Scientist: A phenylalanine beside a loop arginine stands out at this site on the target, a DUF3168 domain-containing protein from Eubacteriales.

The target reads: MQAIIDAVSSLVQTAYPDYDIYLEEIQEGFSRPSFSVVFIQETQTDKNQRFYARNIILYVIFNAALNANNNPDKAMQYTVYENIRELFSSGFFSVGDRKIKIRQITGGPKGKEIYLGFNLDTTESRPEPSGQAELAGSMQIQFDM

The starting 67-residue minibinder reads: SERFRKLNDMLTDRVLELEAQLKTAPAKDGQRIFKERDEVKDLIVRLQKMTDEEFEAFLKKNGINLN

A model of the two together, with the target as the first chain:
């Protein structure tokens, strides 16, 4: 989990190196402009004895600067929202040597902030130290599904 | 059954192979490899829900010989 949060935070920070990034949703007493990166939930689905799947919901929240009327700069909100969305437009990102699939990006304004919700998919192997049946990596699987 | 375990292992090997391919794949290939991986994952889940009769019918329908 922390490695995924760190990877997302690092990608956001590459685009906005001068903005603070908070690791939880902050109610008050934070700098603006800034981001929050928030773990929402995880679901584990066991596929078999050799691997399982994790589905992770994670938010990236942009805390735009507020004007004299204590309202967010809407143009900046939408600009940042689109830039962060485009940062993930390939549909995956790297965490160490792994690629994490993004199944869905949702989002929009809420209160004085703007949110992106990420539905992430990972595959985790269960180690078997000796399974040395080296099938040629050329097998193509085309079954009627 | 032994035939079920054999197919399940073959499909699992394929999932793990596709994960290994993702580590070095160019960005342009990522979506295609993820799509194939997800199709294999879905098949693994579908097979686990089959009765023995449904599994044997699936093998016959798809011309799969595990023995």
């Amino acid at each position: 989990m922390q490695a995924i949060i760190d990877a997302v935070s690092s990608l956001v920070q590459t685009a906005y190196p001068d903005y603070d990034i908070y690791l939880e949703e902050i109610q008050e007493g934070f700098s603006r402009p800034s981001f929050s990166v928030v773990f929402i939930q995880e679901t584990q689905t066991d596929k078999n004895q050799r691997f399982y799947a994790r589905n992770i919901i994670l938010y990236v929240i942009f805390n735009a600067a507020l004007n004299a009327n204590n309202n967010p700069d809407k143009a900046m909100q939408y600009t940042v929202y689109e830039n962060i969305r485009e940062l993930f437009s390939s549909g995956f990102f790297s965490v160490g040597d792994r690629k994490i699939k993004i199944r869905q990006i949702t989002g929009g304004p809420k209160g004085k902030e703007i949110y992106l919700g990420f539905n992430l998919d990972t595959t985790e192997s269960r180690p078997e130290p000796s399974g040395q049946a080296e099938l040629a990596g050329s097998m193509q699987i085309q079954f009627d599904m | 059954s032994e035939r079920f375990r054999k197919l399940n292992d073959m499909l699992t090997d394929r999932v793990l192979e596709l994960e290994a391919q993702l580590k070095t794949a160019p960005a342009k290939d990522g979506q295609r490899i993820f799509k194939e991986r997800d199709e294999v994952k879905d098949l693994i889940v579908r097979l686990q829900k089959m009765t023995d009769e449904e599994f044997e019918a699936f093998l016959k329908k798809n011309g799969i010989n595990l023995n």

How does the binder sit?

Colleague: Its first two helices lie across the target's strands and loops, including that pair, F51 and R50. Every structure and outcome here comes from a prediction model, with nothing measured at the bench.

Scientist: What does the binder mutation L22H do?

Colleague: The calculation disfavors it. L22, in helix 1, makes a backbone hydrogen bond to target K99, but the mutant cannot be placed reliably. Histidine has the same backbone, so its polar ring is presumably the difficulty.

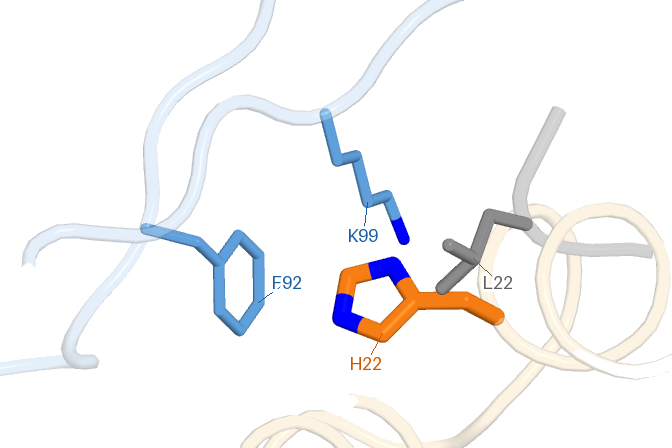
L22H near target F92 and K99, with the old side chain gray, the new one orange and target residues blue. Throughout, dashed lines are the polar contacts of just the one model drawn; only those that persist from model to model count as bonds in the text.

Scientist: And R37H, in helix 2?

Colleague: It is disfavored, with no dependable binding mode. R37 forms a salt bridge with target D121 and a hydrogen bond to T123, despite lying near the like-charged R103. Histidine, shorter and mostly neutral, probably cannot substitute.

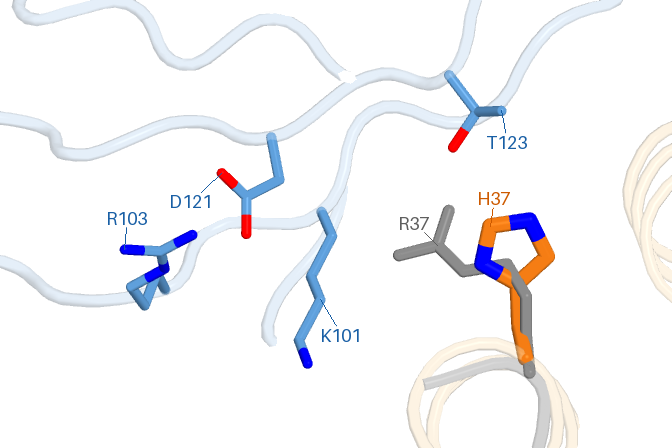
R37H with target K101, R103, D121 and T123.

Scientist: How about T12A, in helix 1?

Colleague: The calculation is indifferent. Alanine gives up the hydrogen bond to target N48 but still rests against R50 and F51. Binder R14 and A25 gain hydrogen bonds elsewhere, which may compensate.

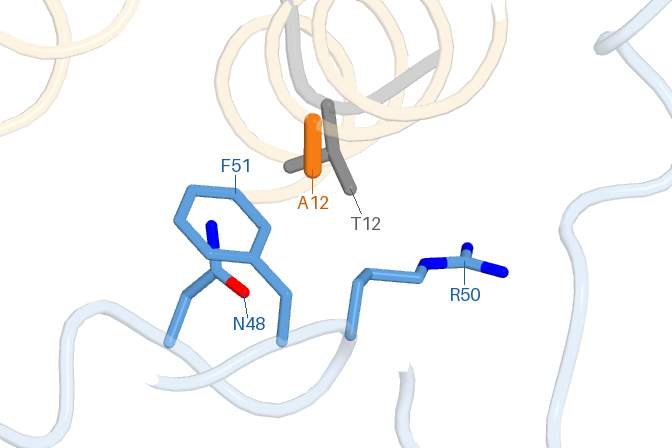
T12A with target N48, R50 and F51.

Scientist: Next door, L11S?

Colleague: It comes out about level. Leucine and serine both merely graze target I141 and F143, so this side chain seems to contribute little to the interface.

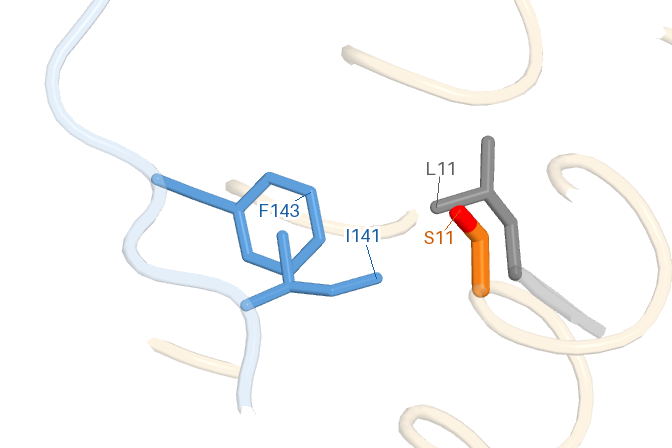
L11S with target I141 and F143.

Scientist: What happens with K23E?

Colleague: This mutant is disfavored by the calculation. K23, in helix 1, lies against target D97 and forms a salt bridge with it. With glutamate, the binder's placement becomes uncertain, plausibly because two negative charges would meet.

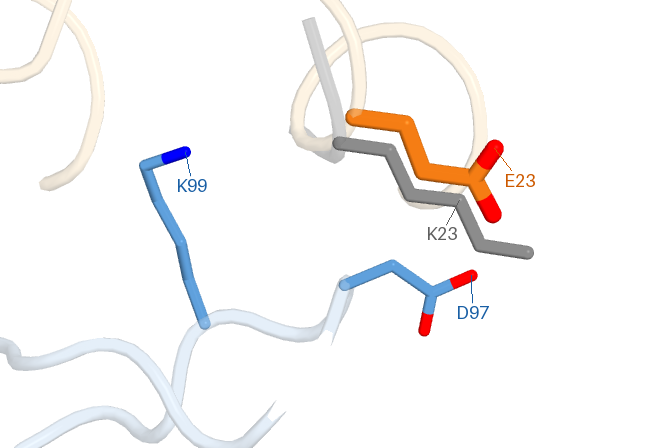
K23E laid onto the earlier design's pose, with target D97 and K99.

Scientist: And K41S, in helix 2?

Colleague: The calculation favors it, making it the running best. Lysine touches target F51 and T123 and hydrogen-bonds to the latter. Serine keeps only the F51 contact, while binder I44 gains packing against target N48. A small side chain may let the helix settle more comfortably.

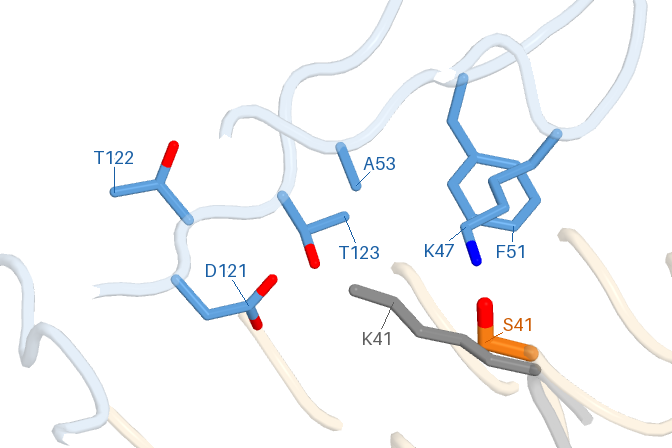
K41S with target K47, F51, A53 and D121 to T123.

Scientist: With S41 in place, what about R37N?

Colleague: It is strongly disfavored, and the prediction finds no trustworthy arrangement. Like histidine, asparagine lacks the length and positive charge that arginine brings to target D121 and T123, which may explain both outcomes.

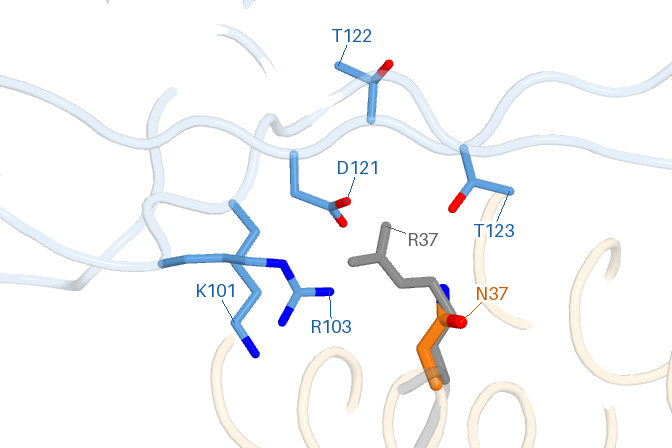
R37N laid onto the earlier design's pose, with target K101, R103 and D121 to T123.

Scientist: What does G30I do in helix 2?

Colleague: The calculation strongly favors it, and it joins K41S in the running best. Glycine hardly reaches target F92, whereas isoleucine packs against both F92 and K99. It probably fills a gap with nonpolar surface, and replacing glycine may also steady the helix. Binder K23 gains a backbone hydrogen bond to target K99. The salt bridges from binder K23 to D97 and from R37 to D121 disappear, so neither is indispensable in this design.

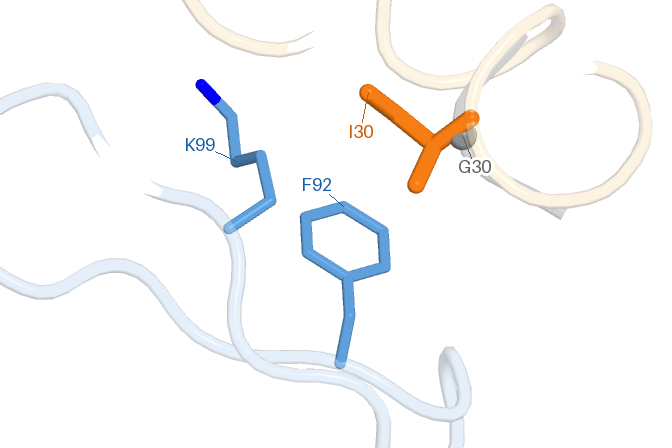
G30I with target F92 and K99.

Scientist: How does K60A fare, in helix 3?

Colleague: There is no appreciable change. Neither lysine nor alanine makes a lasting contact with the target.

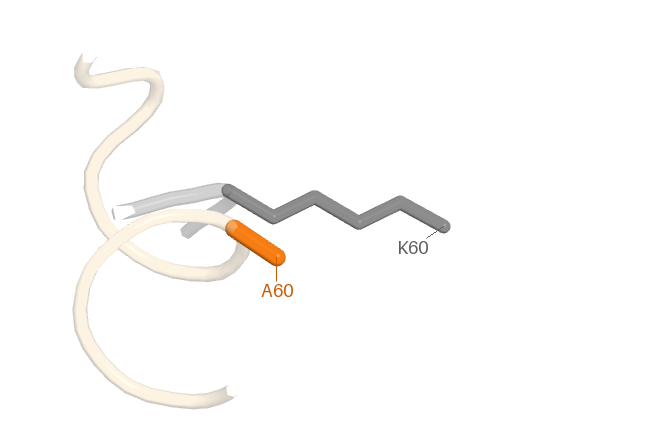
K60A, with no target residue close enough to draw.

Scientist: And V15L, in helix 1?

Colleague: That mutation is disfavored. Leucine lies against target F51 as valine does, but binder S41 loses its F51 contact, and binder Q48 loses its hydrogen bond to the backbone of target K47. The extra bulk seems to disturb helix 2.

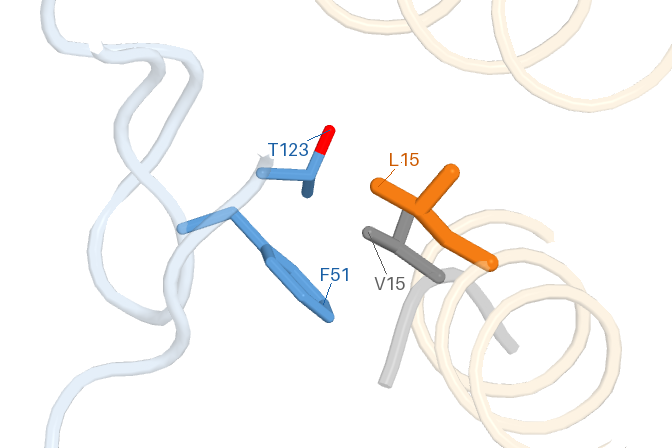
V15L with target F51 and T123.

Scientist: What about N8D, earlier in that helix?

Colleague: It is favored by the calculation and is carried into the running best. Both side chains hydrogen-bond to target N48, so the contacts don't explain the gain. A negative charge might suit a region that includes target K47 and R50.

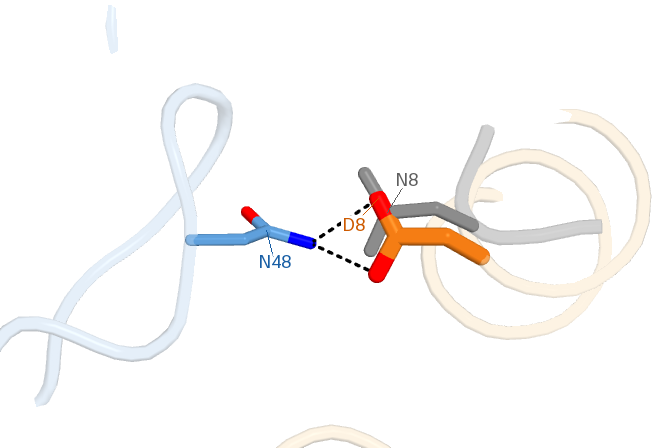
N8D with target N48.

Scientist: On that background, T12S?

Colleague: The calculation disfavors it. Serine keeps threonine's hydrogen bond to target N48 and its packing with R50 and F51. Other contacts reshuffle: binder L16 gains F51 while S41 loses it, and E19 and L22 lose packing against target T123 and K99. Alanine is tolerated in the starting design, so size alone is no explanation, and the cause remains unclear.

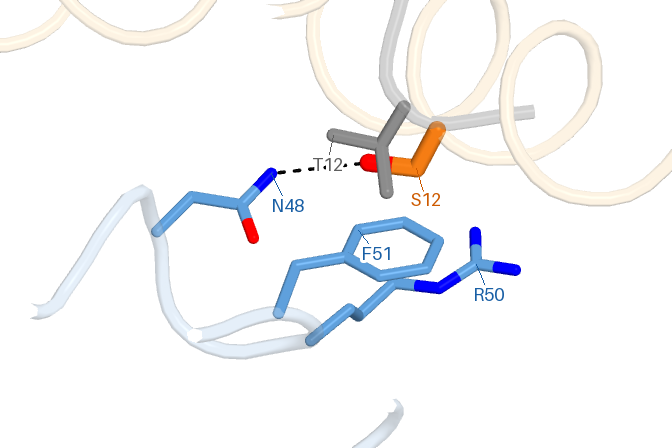
T12S with target N48, R50 and F51.

Scientist: What does V15L do now that D8 is present?

Colleague: It is disfavored here too. Leucine reaches target T123 as well as F51, but binder T12 loses its F51 contact, and the hydrogen bond from binder Q48 to the K47 backbone goes again. Both mutants suggest crowding around F51.

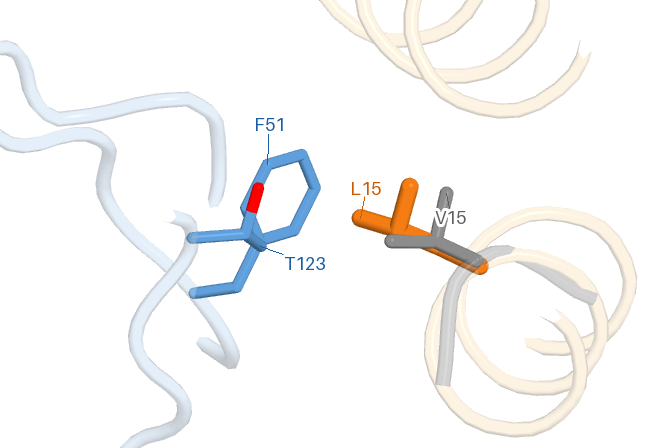
V15L in the D8 design, with target F51 and T123.

Scientist: And its neighbor, with L16N?

Colleague: The calculation disfavors that heavily. Leucine sits against target S125, while asparagine holds no consistent contact. The binder shifts, and its L7 and L11 come to rest on target F143. Leucine's nonpolar bulk apparently helps hold helix 1 in position.

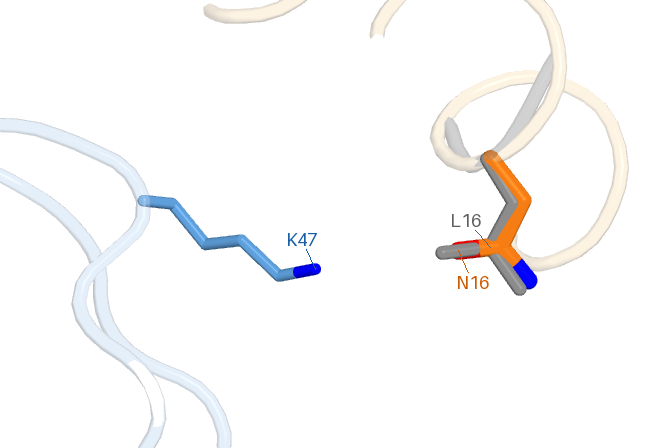
L16N with the old binder laid onto the new pose, showing target K47.

Scientist: How about F58M, in helix 3?

Colleague: The outcome is about even. In the running best, F58 has no stable target contact, and methionine only brushes D144 and M145. Binder R14 and M50 pick up contacts in that same terminal stretch of the target, without evident benefit.

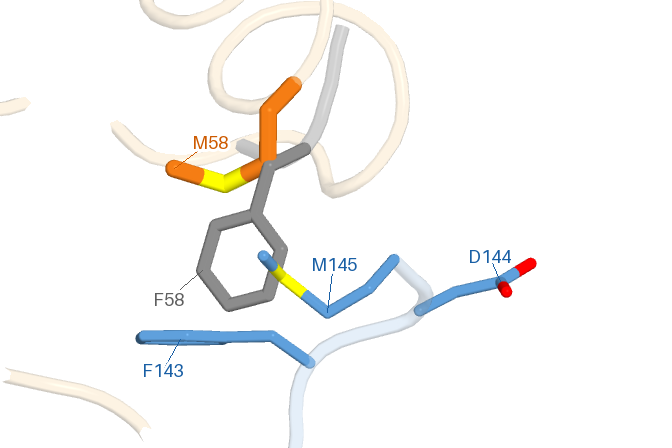
F58M with target F143, D144 and M145.

Scientist: What does I30V do?

Colleague: It is neither favored nor disfavored. Valine keeps the packing against target F92 and lets go of K99, suggesting that F92 is the more important partner. The running best retains isoleucine.

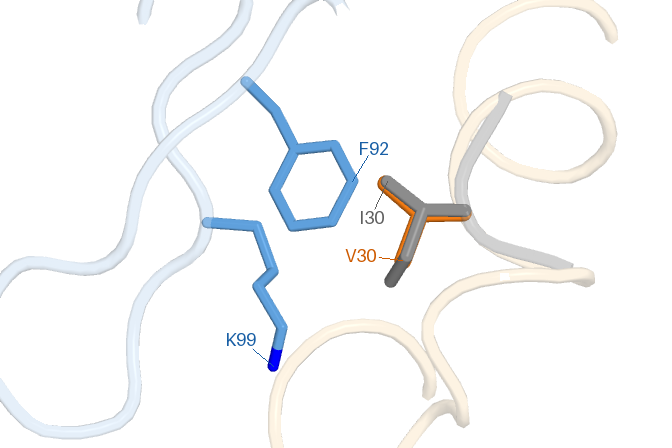
I30V with target F92 and K99.

Scientist: And E36L, in helix 2?

Colleague: The calculation sees little difference. Neither side chain engages the target consistently, so the added hydrophobicity finds no partner. Binder V45 loses its contact with target K47 at no apparent cost.

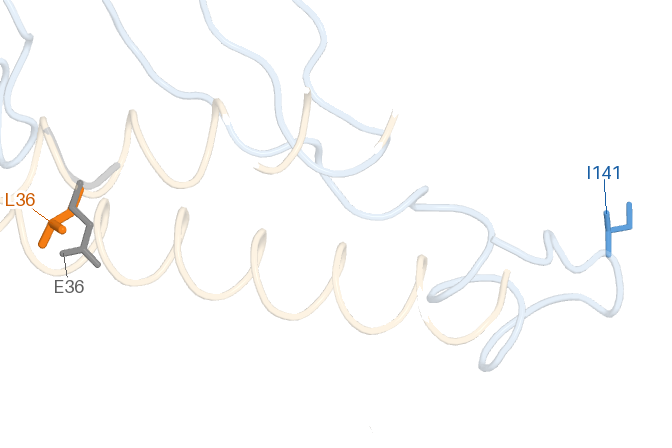
E36L with target I141.

Scientist: Which design is best overall?

Colleague: The one combining K41S, G30I and N8D. The calculation strongly favors it over the start, and its interface is predicted with confidence.

Its sequence is: SERFRKLDDMLTDRVLELEAQLKTAPAKDIQRIFKERDEVSDLIVRLQKMTDEEFEAFLKKNGINLN

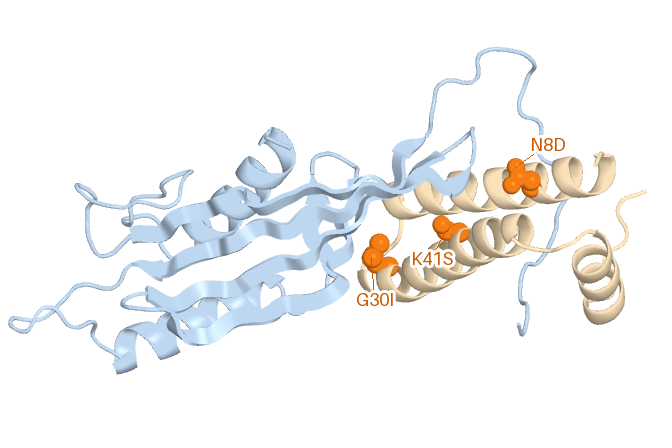
The final complex, with the target pale blue, the binder pale orange and side chains that differ from the start as orange spheres.

Scientist: So what does this target want from a binder?

Colleague: The predictions favor close packing around two target phenylalanines. F51 is surrounded by binder T12, V15, S41 and I44, with valine preferred to leucine at 15 and serine to lysine at 41. F92 takes a branched nonpolar residue at binder position 30, isoleucine or valine, alongside F34. Leucine is preferred at binder positions 16 and 22, against target S125 and K99.

For polar contacts, they favor aspartate at binder position 8, facing target N48. The modelled interface also pairs binder D9 and D13 with target R50, and D38 with K101, though no mutant tests those pairs.

The changes to avoid in the binder are glutamate at 23 near target D97, serine at 12, extra bulk at 15, and polar replacements at 16 or 22. Histidine and asparagine at 37 are also disfavored, although both results precede G30I. Binder positions 11, 36, 58 and 60 tolerate the mutations tried, with no predicted gain in binding.